Side-chain requirements of a nanobody interface with an AfsR/SARP family regulator

The starting design is a 113-residue nanobody that sets all three CDR loops, and some framework, against an AfsR/SARP family transcriptional regulator from Micromonospora. All structures and binding effects described here are computed, and none has been measured.

Target sequence: MGTPKQQLVLVMLALHGGRVVTTDALVDELWPEQPPRSAVANVRTYAGNLRRAFERQNGPTIVRLPGGYRIDLTDE

Starting nanobody: EVQLVESGGGVVQPGGSLRLSCVASRITSPILLAAWYRQTPGNQRDWLATILVGDLTKYADSVKGRFTVSRDNAKNTVYLQMNSLRPEDTALYYCRDQINGYWGQGTLVTVSS

The two are predicted to dock like this:
């Protein structure tokens, strides 16, 4: 299911219980020292990869919002 | 060499309950995304429930309200509580690590009068 950084995104979203995690919070966790110039784009890619992988496995949904991301797994 | 081991299957009368366990051996970290499936002879494995490390859950319509998935991260164990069992719940039940793709060997549940 992807790289260690991609799995860390999943863990951060999951541990926030479906609340929004800001893009800045994800960047800070993934690169505590010096984020690359592409950090925001990398986070978007990691979230997209996770979303696509879960679509095939009855998994969680990752929702992109203007300020960040959240994860939903709840049935309606 | 991760191995998932299901247990708790058995024979039970209609209306009864069973609790299945899935333990991941040889790892100390929790399973991040786990799922339960079941399979009857001649059919594909049917998805039943999914649980995320943060305790978010999702259920198939066929088992919603009767089955509950839960986890104990200290024991690296995922559970499936099955209530109000029916003969059509008779199947081989599997857990799966959805991140790494590992399957267990399955535990048999038989619901019969």
């Amino acid at each position: 299911m992807g790289t260690p950084k991609q799995q860390l995104v999943l863990v951060m979203l999951a541990l926030h219980g479906g609340r929004v995690v800001t893009t800045d919070a994800l960047v800070d966790e993934l690169w505590p020292e010096q984020p690359p110039r592409s950090a925001v784009a990398n986070v978007r890619t990691y979230a997209g990869n996770l979303r696509r992988a879960f679509e095939r496995q009855n998994g969680p949904t990752i929702v992109r919002l203007p300020g960040g991301y959240r994860i939903d797994l709840t049935d309606e | 060499e991760v191995q998932l081991v299901e247990s708790g299957g058995g024979v039970v009368q209609p209306g009864g309950s069973l609790r299945l366990s899935c333990v991941a051996s040889r790892i100390t970290s929790p399973i991040l995304l786990a799922a339960w499936y079941r399979q009857t002879p001649g059919n594909q494995r049917d998805w039943l429930a999914t649980i995320l490390v943060g305790d978010l859950t999702k259920y198939a319509d066929s088992v919603k309200g009767r089955f509950t998935v839960s986890r104990d991260n200290a024991k690296n164990t995922v559970y499936l509580q099955m209530n109000s069992l029916r003969p059509e719940d008779t199947a081989l039940y599997y857990c799966r690590d959805q991140i790494n793709g590992y399957w267990g060997q399955g535990t048999l549940v038989t619901v019969s009068s």

Numbering is sequential along each chain, not by antibody convention. In CDR1, L32 rests on target V11, and L33 on target F54 and P60. In CDR2, L52 covers target A14 and I71, while L56 and K58 meet target L73. In CDR3, R96 and Q98 hydrogen-bond to target Q57, and I99 lies against target M1 and F54. Framework K64 forms a salt bridge with target D75. Each mutant is made from, and compared with, the running best, initially this design.

The first mutant, L52E/T57R/K58T, alters CDR2, where L52 touches target A14 and I71, T57 grazes target L73 to D75, and K58 meets target L73 and D75. It comes out far behind in the prediction. No reliable pose emerges, possibly because glutamate brings charge to a nonpolar patch.

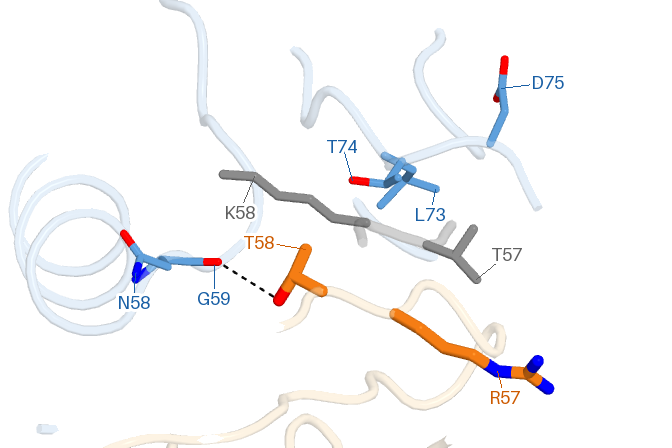
Binder K58→T and T57→R near target L73, T74 and D75, with old side chains gray, new ones orange and target residues blue. Here and below, any dashes link polar atoms that lie close in one sampled model; some don't hold up in repeat predictions, and the text doesn't count them.

L56V/T57I/I99K replaces two residues beside target L73 and the isoleucine on target M1 and F54. The combination is expected to hurt greatly. The nanobody cannot be placed with confidence; lysine may be a poor substitute at a hydrophobic contact.

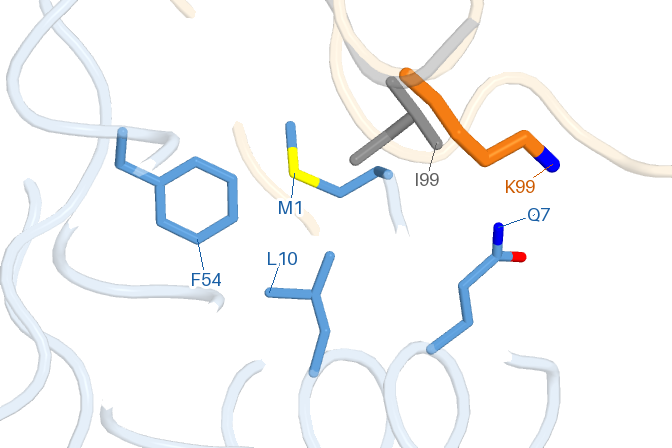
Binder I99→K, overlaid on the earlier pose, with target M1, Q7, L10 and F54.

In L33I/L52Y/T57N, the outgoing leucines cover target F54, P60, A14 and I71, and the threonine skims the target loop around T74. This mutant underperforms severely in silico. It has no dependable pose, perhaps because the new side chains fit the nonpolar surface poorly.

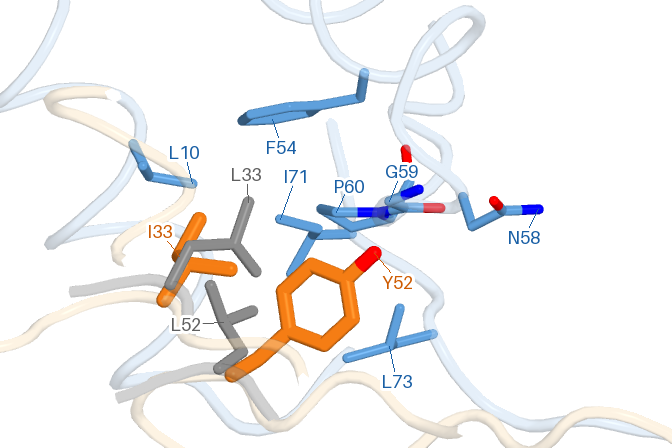
Binder L52→Y and L33→I, overlaid on the earlier pose, with target F54, P60, I71 and L73.

I51P/I99L changes one residue without a steady contact and another that touches target F54 and shares a backbone hydrogen bond with target M1. The prediction is essentially level, and the starting design is retained. The pose differs, with P51 brushing target L15 and L99 only grazing target F54, G59, P60 and L73, so the tie does not show that leucine can fill isoleucine's role.

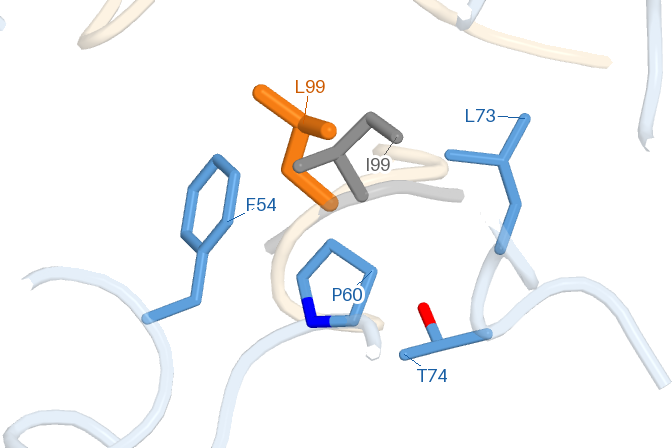
Binder I99→L near target F54, P60 and L73, with the old binder overlaid on the new pose.

Of the residues replaced in S29Y/Q98W/G101D, only Q98 has a steady partner, target Q57. The mutant comes out ahead in the prediction and becomes the running best. W98 spreads over target F54, Q57 and G59, while Y29 and D101 make no lasting contact. Binder L32 and V53 gain target L15, although the salt bridge from binder K64 is among the contacts lost. The broad indole ring plausibly contributes, but its effect is not isolated.

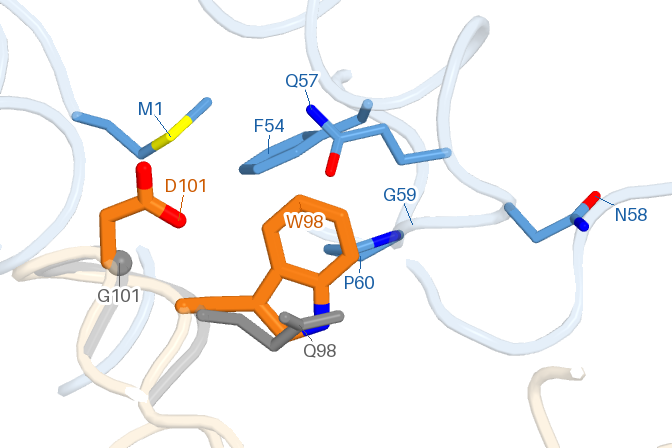
Binder Q98→W and G101→D near target M1, F54 and Q57, with the old binder overlaid on the new pose.

L32F/L33Y/L56F/I99T exchanges leucines lying on target A14, L15, P60 and L73, along with an isoleucine now seated on target L10 and V11. These substitutions are expected to hurt. The pose shifts: F32 meets target V11, Y33 reaches target M1, F54 and Q57, and F56 extends to target P60. T99 keeps a backbone hydrogen bond to target Q7 but loses the nonpolar packing, which the new aromatic contacts may not repay.

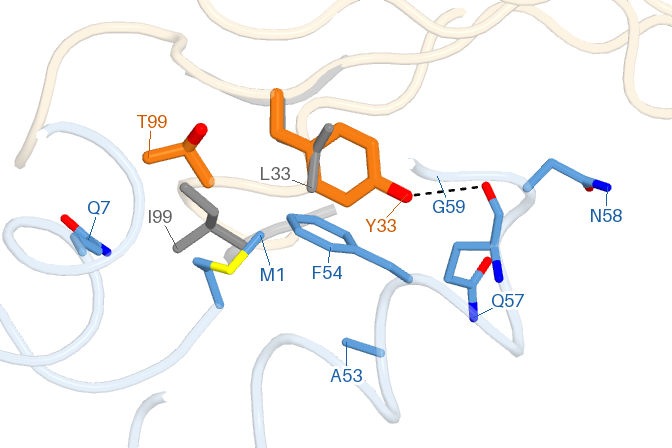
Binder I99→T and L33→Y near target M1, Q7 and F54, with the old binder overlaid on the new pose.

L33F/T50S/L52F/K58F acts on L33, against target P60; L52, against target A14, G17 and I71; and T50 and K58, against target L73. The prediction puts it far behind. No credible pose is found, suggesting that three added rings overcrowd this surface.

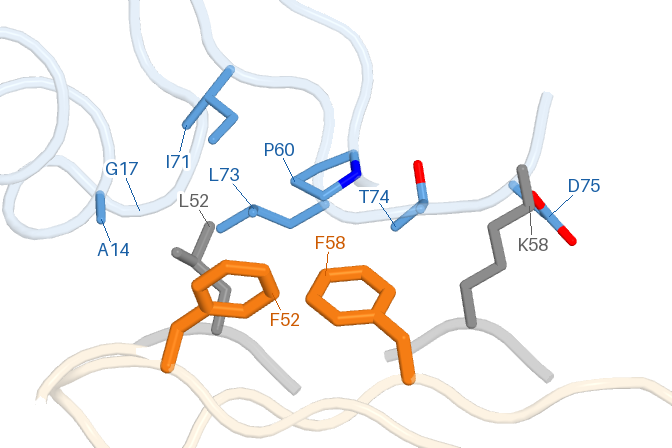
Binder L52→F and K58→F with target A14, G17, I71 and L73.

L52I/V53A reshapes the residue on target A14, G17 and I71 and shortens its neighbour on target L15. The pair outperforms the running best in silico and is carried forward. I52 retains target A14 and I71 and adds L73, binder L56 picks up target G17, and binder A53 just brushes target A14. Isoleucine's branch, nearer the backbone, may better suit this patch between helix and strand, though the alanine could also matter.

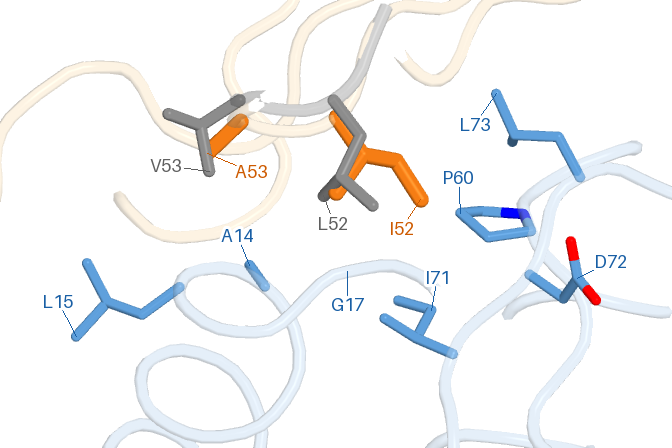
Binder L52→I and V53→A with target A14, L15, I71 and L73.

L33R/T50S/D101N follows. At this stage L33 touches target L10 and P60, T50 target L73, and D101 target M1. The set is expected to hurt badly, and it yields no trustworthy pose. Burying arginine among nonpolar side chains is a likely cost.

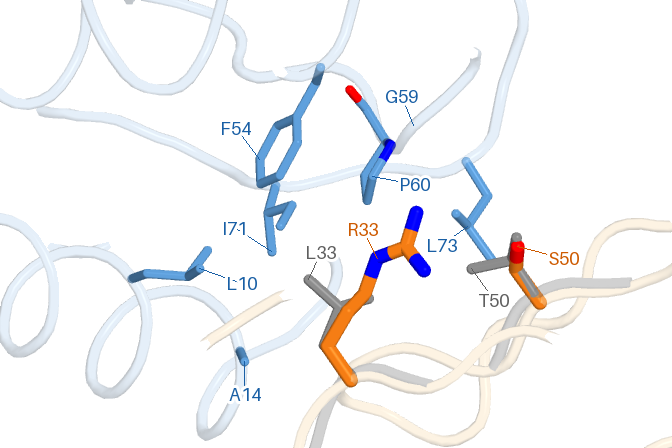
Binder L33→R and T50→S, overlaid on the earlier pose, with target L10, P60 and L73.

Y29I/L33I/I52T/K58R replaces the tyrosine now on target Q7 and V11, the aliphatic pair spanning target L10, P60, A14, I71 and L73, and a lysine bonded to target L73 and D75. It underperforms in silico. I29 keeps target V11, I33 and T52 gather on target P60 and L73, and R58 loses the salt bridge to target D75. A new hydrogen bond from T52 to the target backbone apparently fails to compensate for leaving target A14 and I71.

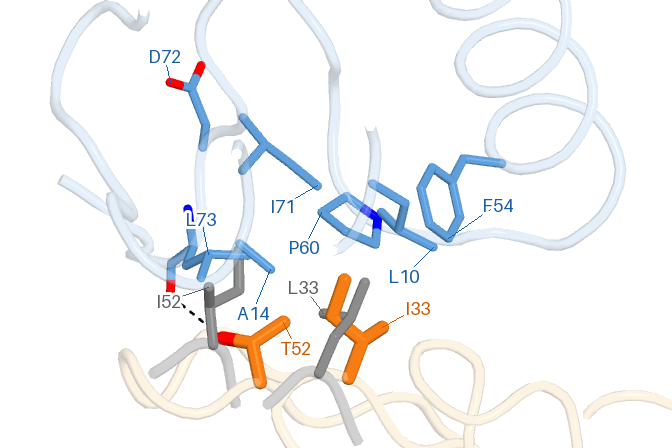
Binder L33→I and I52→T with target A14, F54, P60, I71 and L73.

Y29L/I99W/N100T concerns residues facing the target helix that carries Q7, L10 and V11, with N100 making only slight contact. This mutant falls far behind in the prediction. W99 still lies on the helix but lacks isoleucine's backbone hydrogen bonds to target M1 and Q7, while L29 scarcely reaches target V11. The bulky ring may hold the binder backbone away.

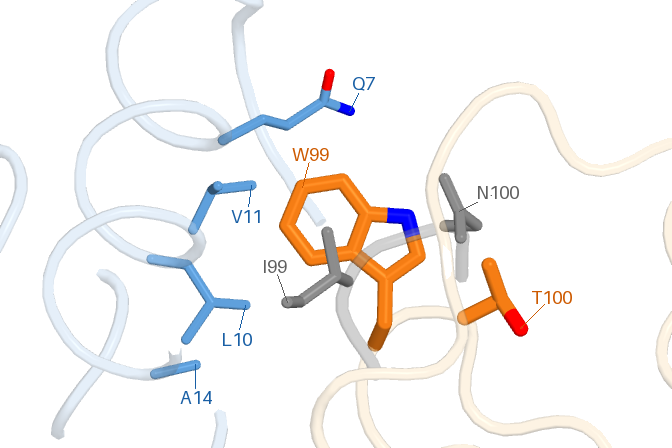
Binder I99→W and N100→T with target Q7, L10, V11 and A14.

L33F/I52V enlarges the residue on target L10 and P60 and trims the one on target A14, I71 and L73. In silico, it underperforms by a wide margin. Target I71 passes from binder position 52 to F33, an exchange that does not readily explain so large a drop.

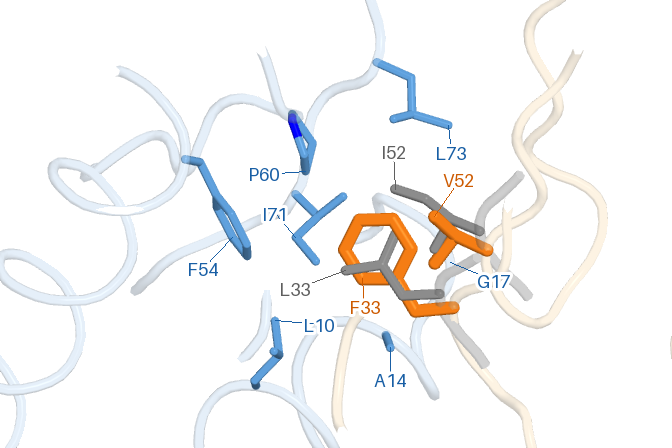
Binder L33→F and I52→V with target L10, A14, P60 and I71.

In I31L/L56E/T57V/R96K, I31 has no steady partner, L56 rests on target G17 and L73, T57 grazes target L73, and R96 hydrogen-bonds to target Q57. The combination is expected to help and becomes the running best. K96 preserves that bond, and framework Y37 and W103 gain hydrogen bonds to the target N58 backbone and Q57, respectively. L31, E56 and V57 make little or no contact, and binder K58 loses its salt bridge. The benefit may therefore be indirect, arising from better seating of the framework.

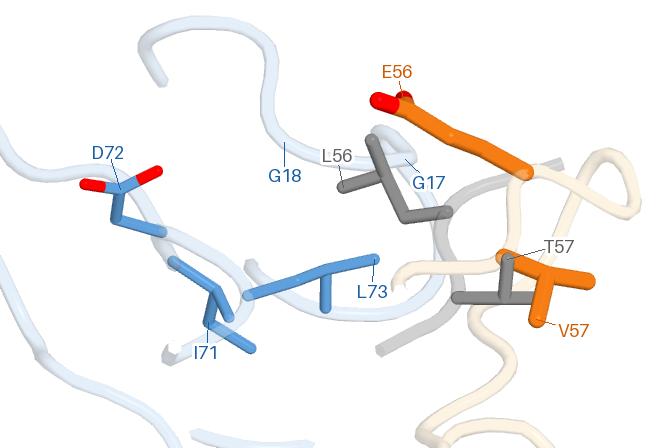
Binder L56→E and T57→V with target G17, G18, I71 and L73.

T50V/D101F puts nonpolar groups in place of a threonine skimming target L73 and an aspartate on target M1. It comes out far behind in the prediction. V50 now presses on target L73, and F101 on target M1, A53 and F54, so the contacts leave the loss unexplained.

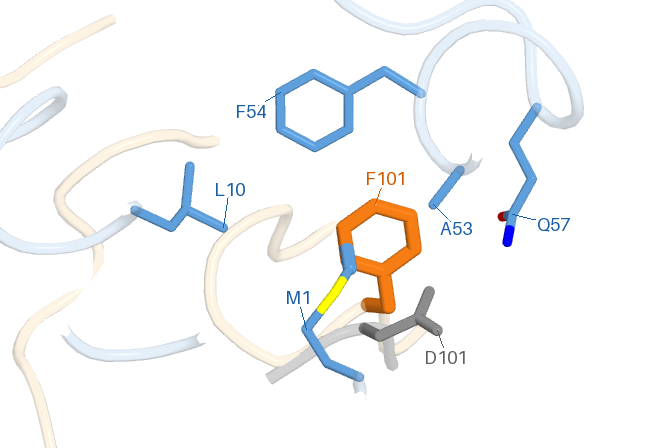
Binder D101→F with target M1, A53, F54 and Q57.

T50I/K58L replaces two polar residues adjoining target L73. The pair is expected to hurt considerably. I50 contacts target P60 and L73, and L58 runs along target L73, T74 and D75. Despite that added packing, polar groups may be preferable beside this partly polar loop.

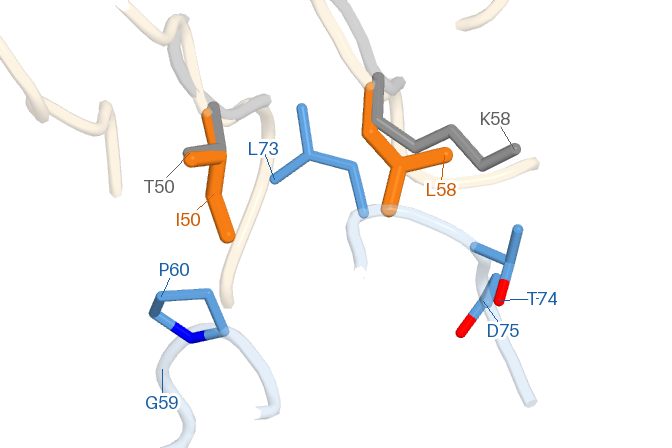
Binder K58→L and T50→I with target P60, L73, T74 and D75.

I52L/V57T restores two starting residues, where I52 covers target A14, G17, I71 and L73 and V57 has no steady partner. The reversion underperforms in silico. L52 keeps the same partners and T57 lightly touches target L73, so any explanation probably lies in finer fit or loop conformation.

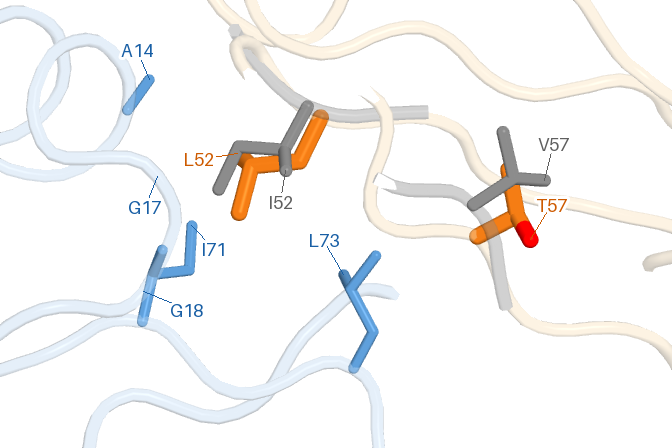
Binder I52→L and V57→T with target A14, G17, I71 and L73.

L32P/A53W/D101L changes two residues on target L15 and one on target M1. The prediction places it far behind. Each replacement keeps its partner, but binder Y29 leaves target Q7 and V11, and binder W103 loses its bond to target Q57. Proline's rigidity or tryptophan's bulk may disturb how the loops sit.

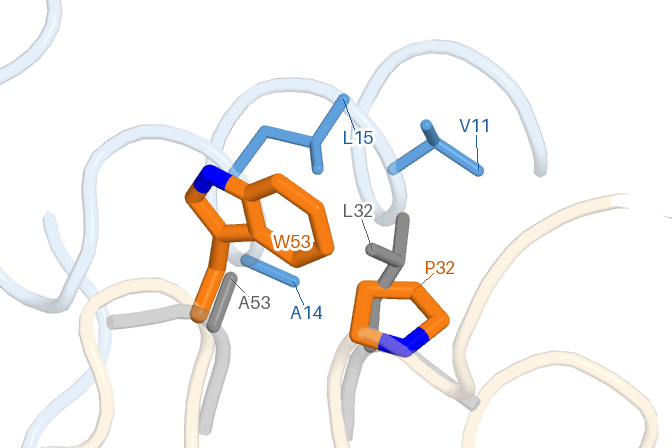
Binder A53→W and L32→P with target V11, A14 and L15.

A34M/I52A/E56R/W98F alters an alanine without steady contact, the isoleucine on the target patch around I71, a glutamate grazing target G17 and L73, and the tryptophan on target F54, Q57, G59 and P60. It underperforms heavily in silico. A52 retains only target L73, F98 loses target Q57, and the hydrogen bonds from binder Y37 and W103 disappear. Although R56 bonds to the target G17 backbone, the smaller residues at 52 and 98 probably leave the interface underfilled.

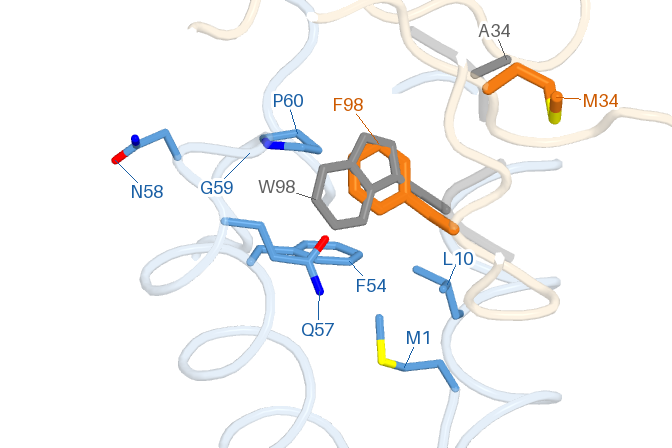
Binder W98→F and A34→M with target F54, Q57, G59 and P60.

The best design overall combines S29Y/Q98W/G101D, L52I/V53A and I31L/L56E/T57V/R96K. It comes out far ahead of the start in the prediction, with a confidently modelled interface.

Final nanobody: EVQLVESGGGVVQPGGSLRLSCVASRITYPLLLAAWYRQTPGNQRDWLATIIAGDEVKYADSVKGRFTVSRDNAKNTVYLQMNSLRPEDTALYYCKDWINDYWGQGTLVTVSS

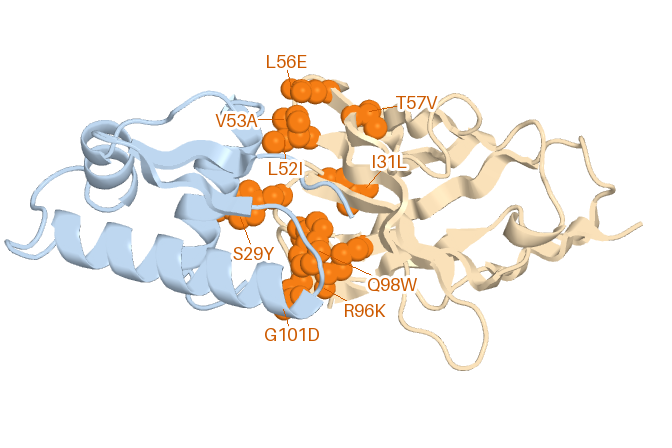
The final complex, with the target pale blue, the binder pale orange and side chains that differ from the start as orange spheres.

The predictions favor a closely fitted hydrophobic centre: isoleucine at binder position 52 on target A14, G17, I71 and L73; tryptophan at 98 across target F54, Q57, G59 and P60; leucine at 33 on target P60; and isoleucine at 99 on target L10 and V11, with its backbone bonded to target Q7. Binder Y29, L32 and A53 extend the coverage of that target helix. Around this centre they favor polar groups, with binder K96 and W103 bonding to target Q57, binder Y37 bonding to the target N58 backbone, and binder T50, K58 and D101 retained.

They disfavor charged or aromatic residues at binder positions 33, 52 and 99, smaller residues at 52, and hydrophobic replacements at 50, 58 and 101, even where these add contacts. A salt bridge to target D75 appears dispensable. Because every mutant carries several substitutions, each of these preferences is inferred from combinations.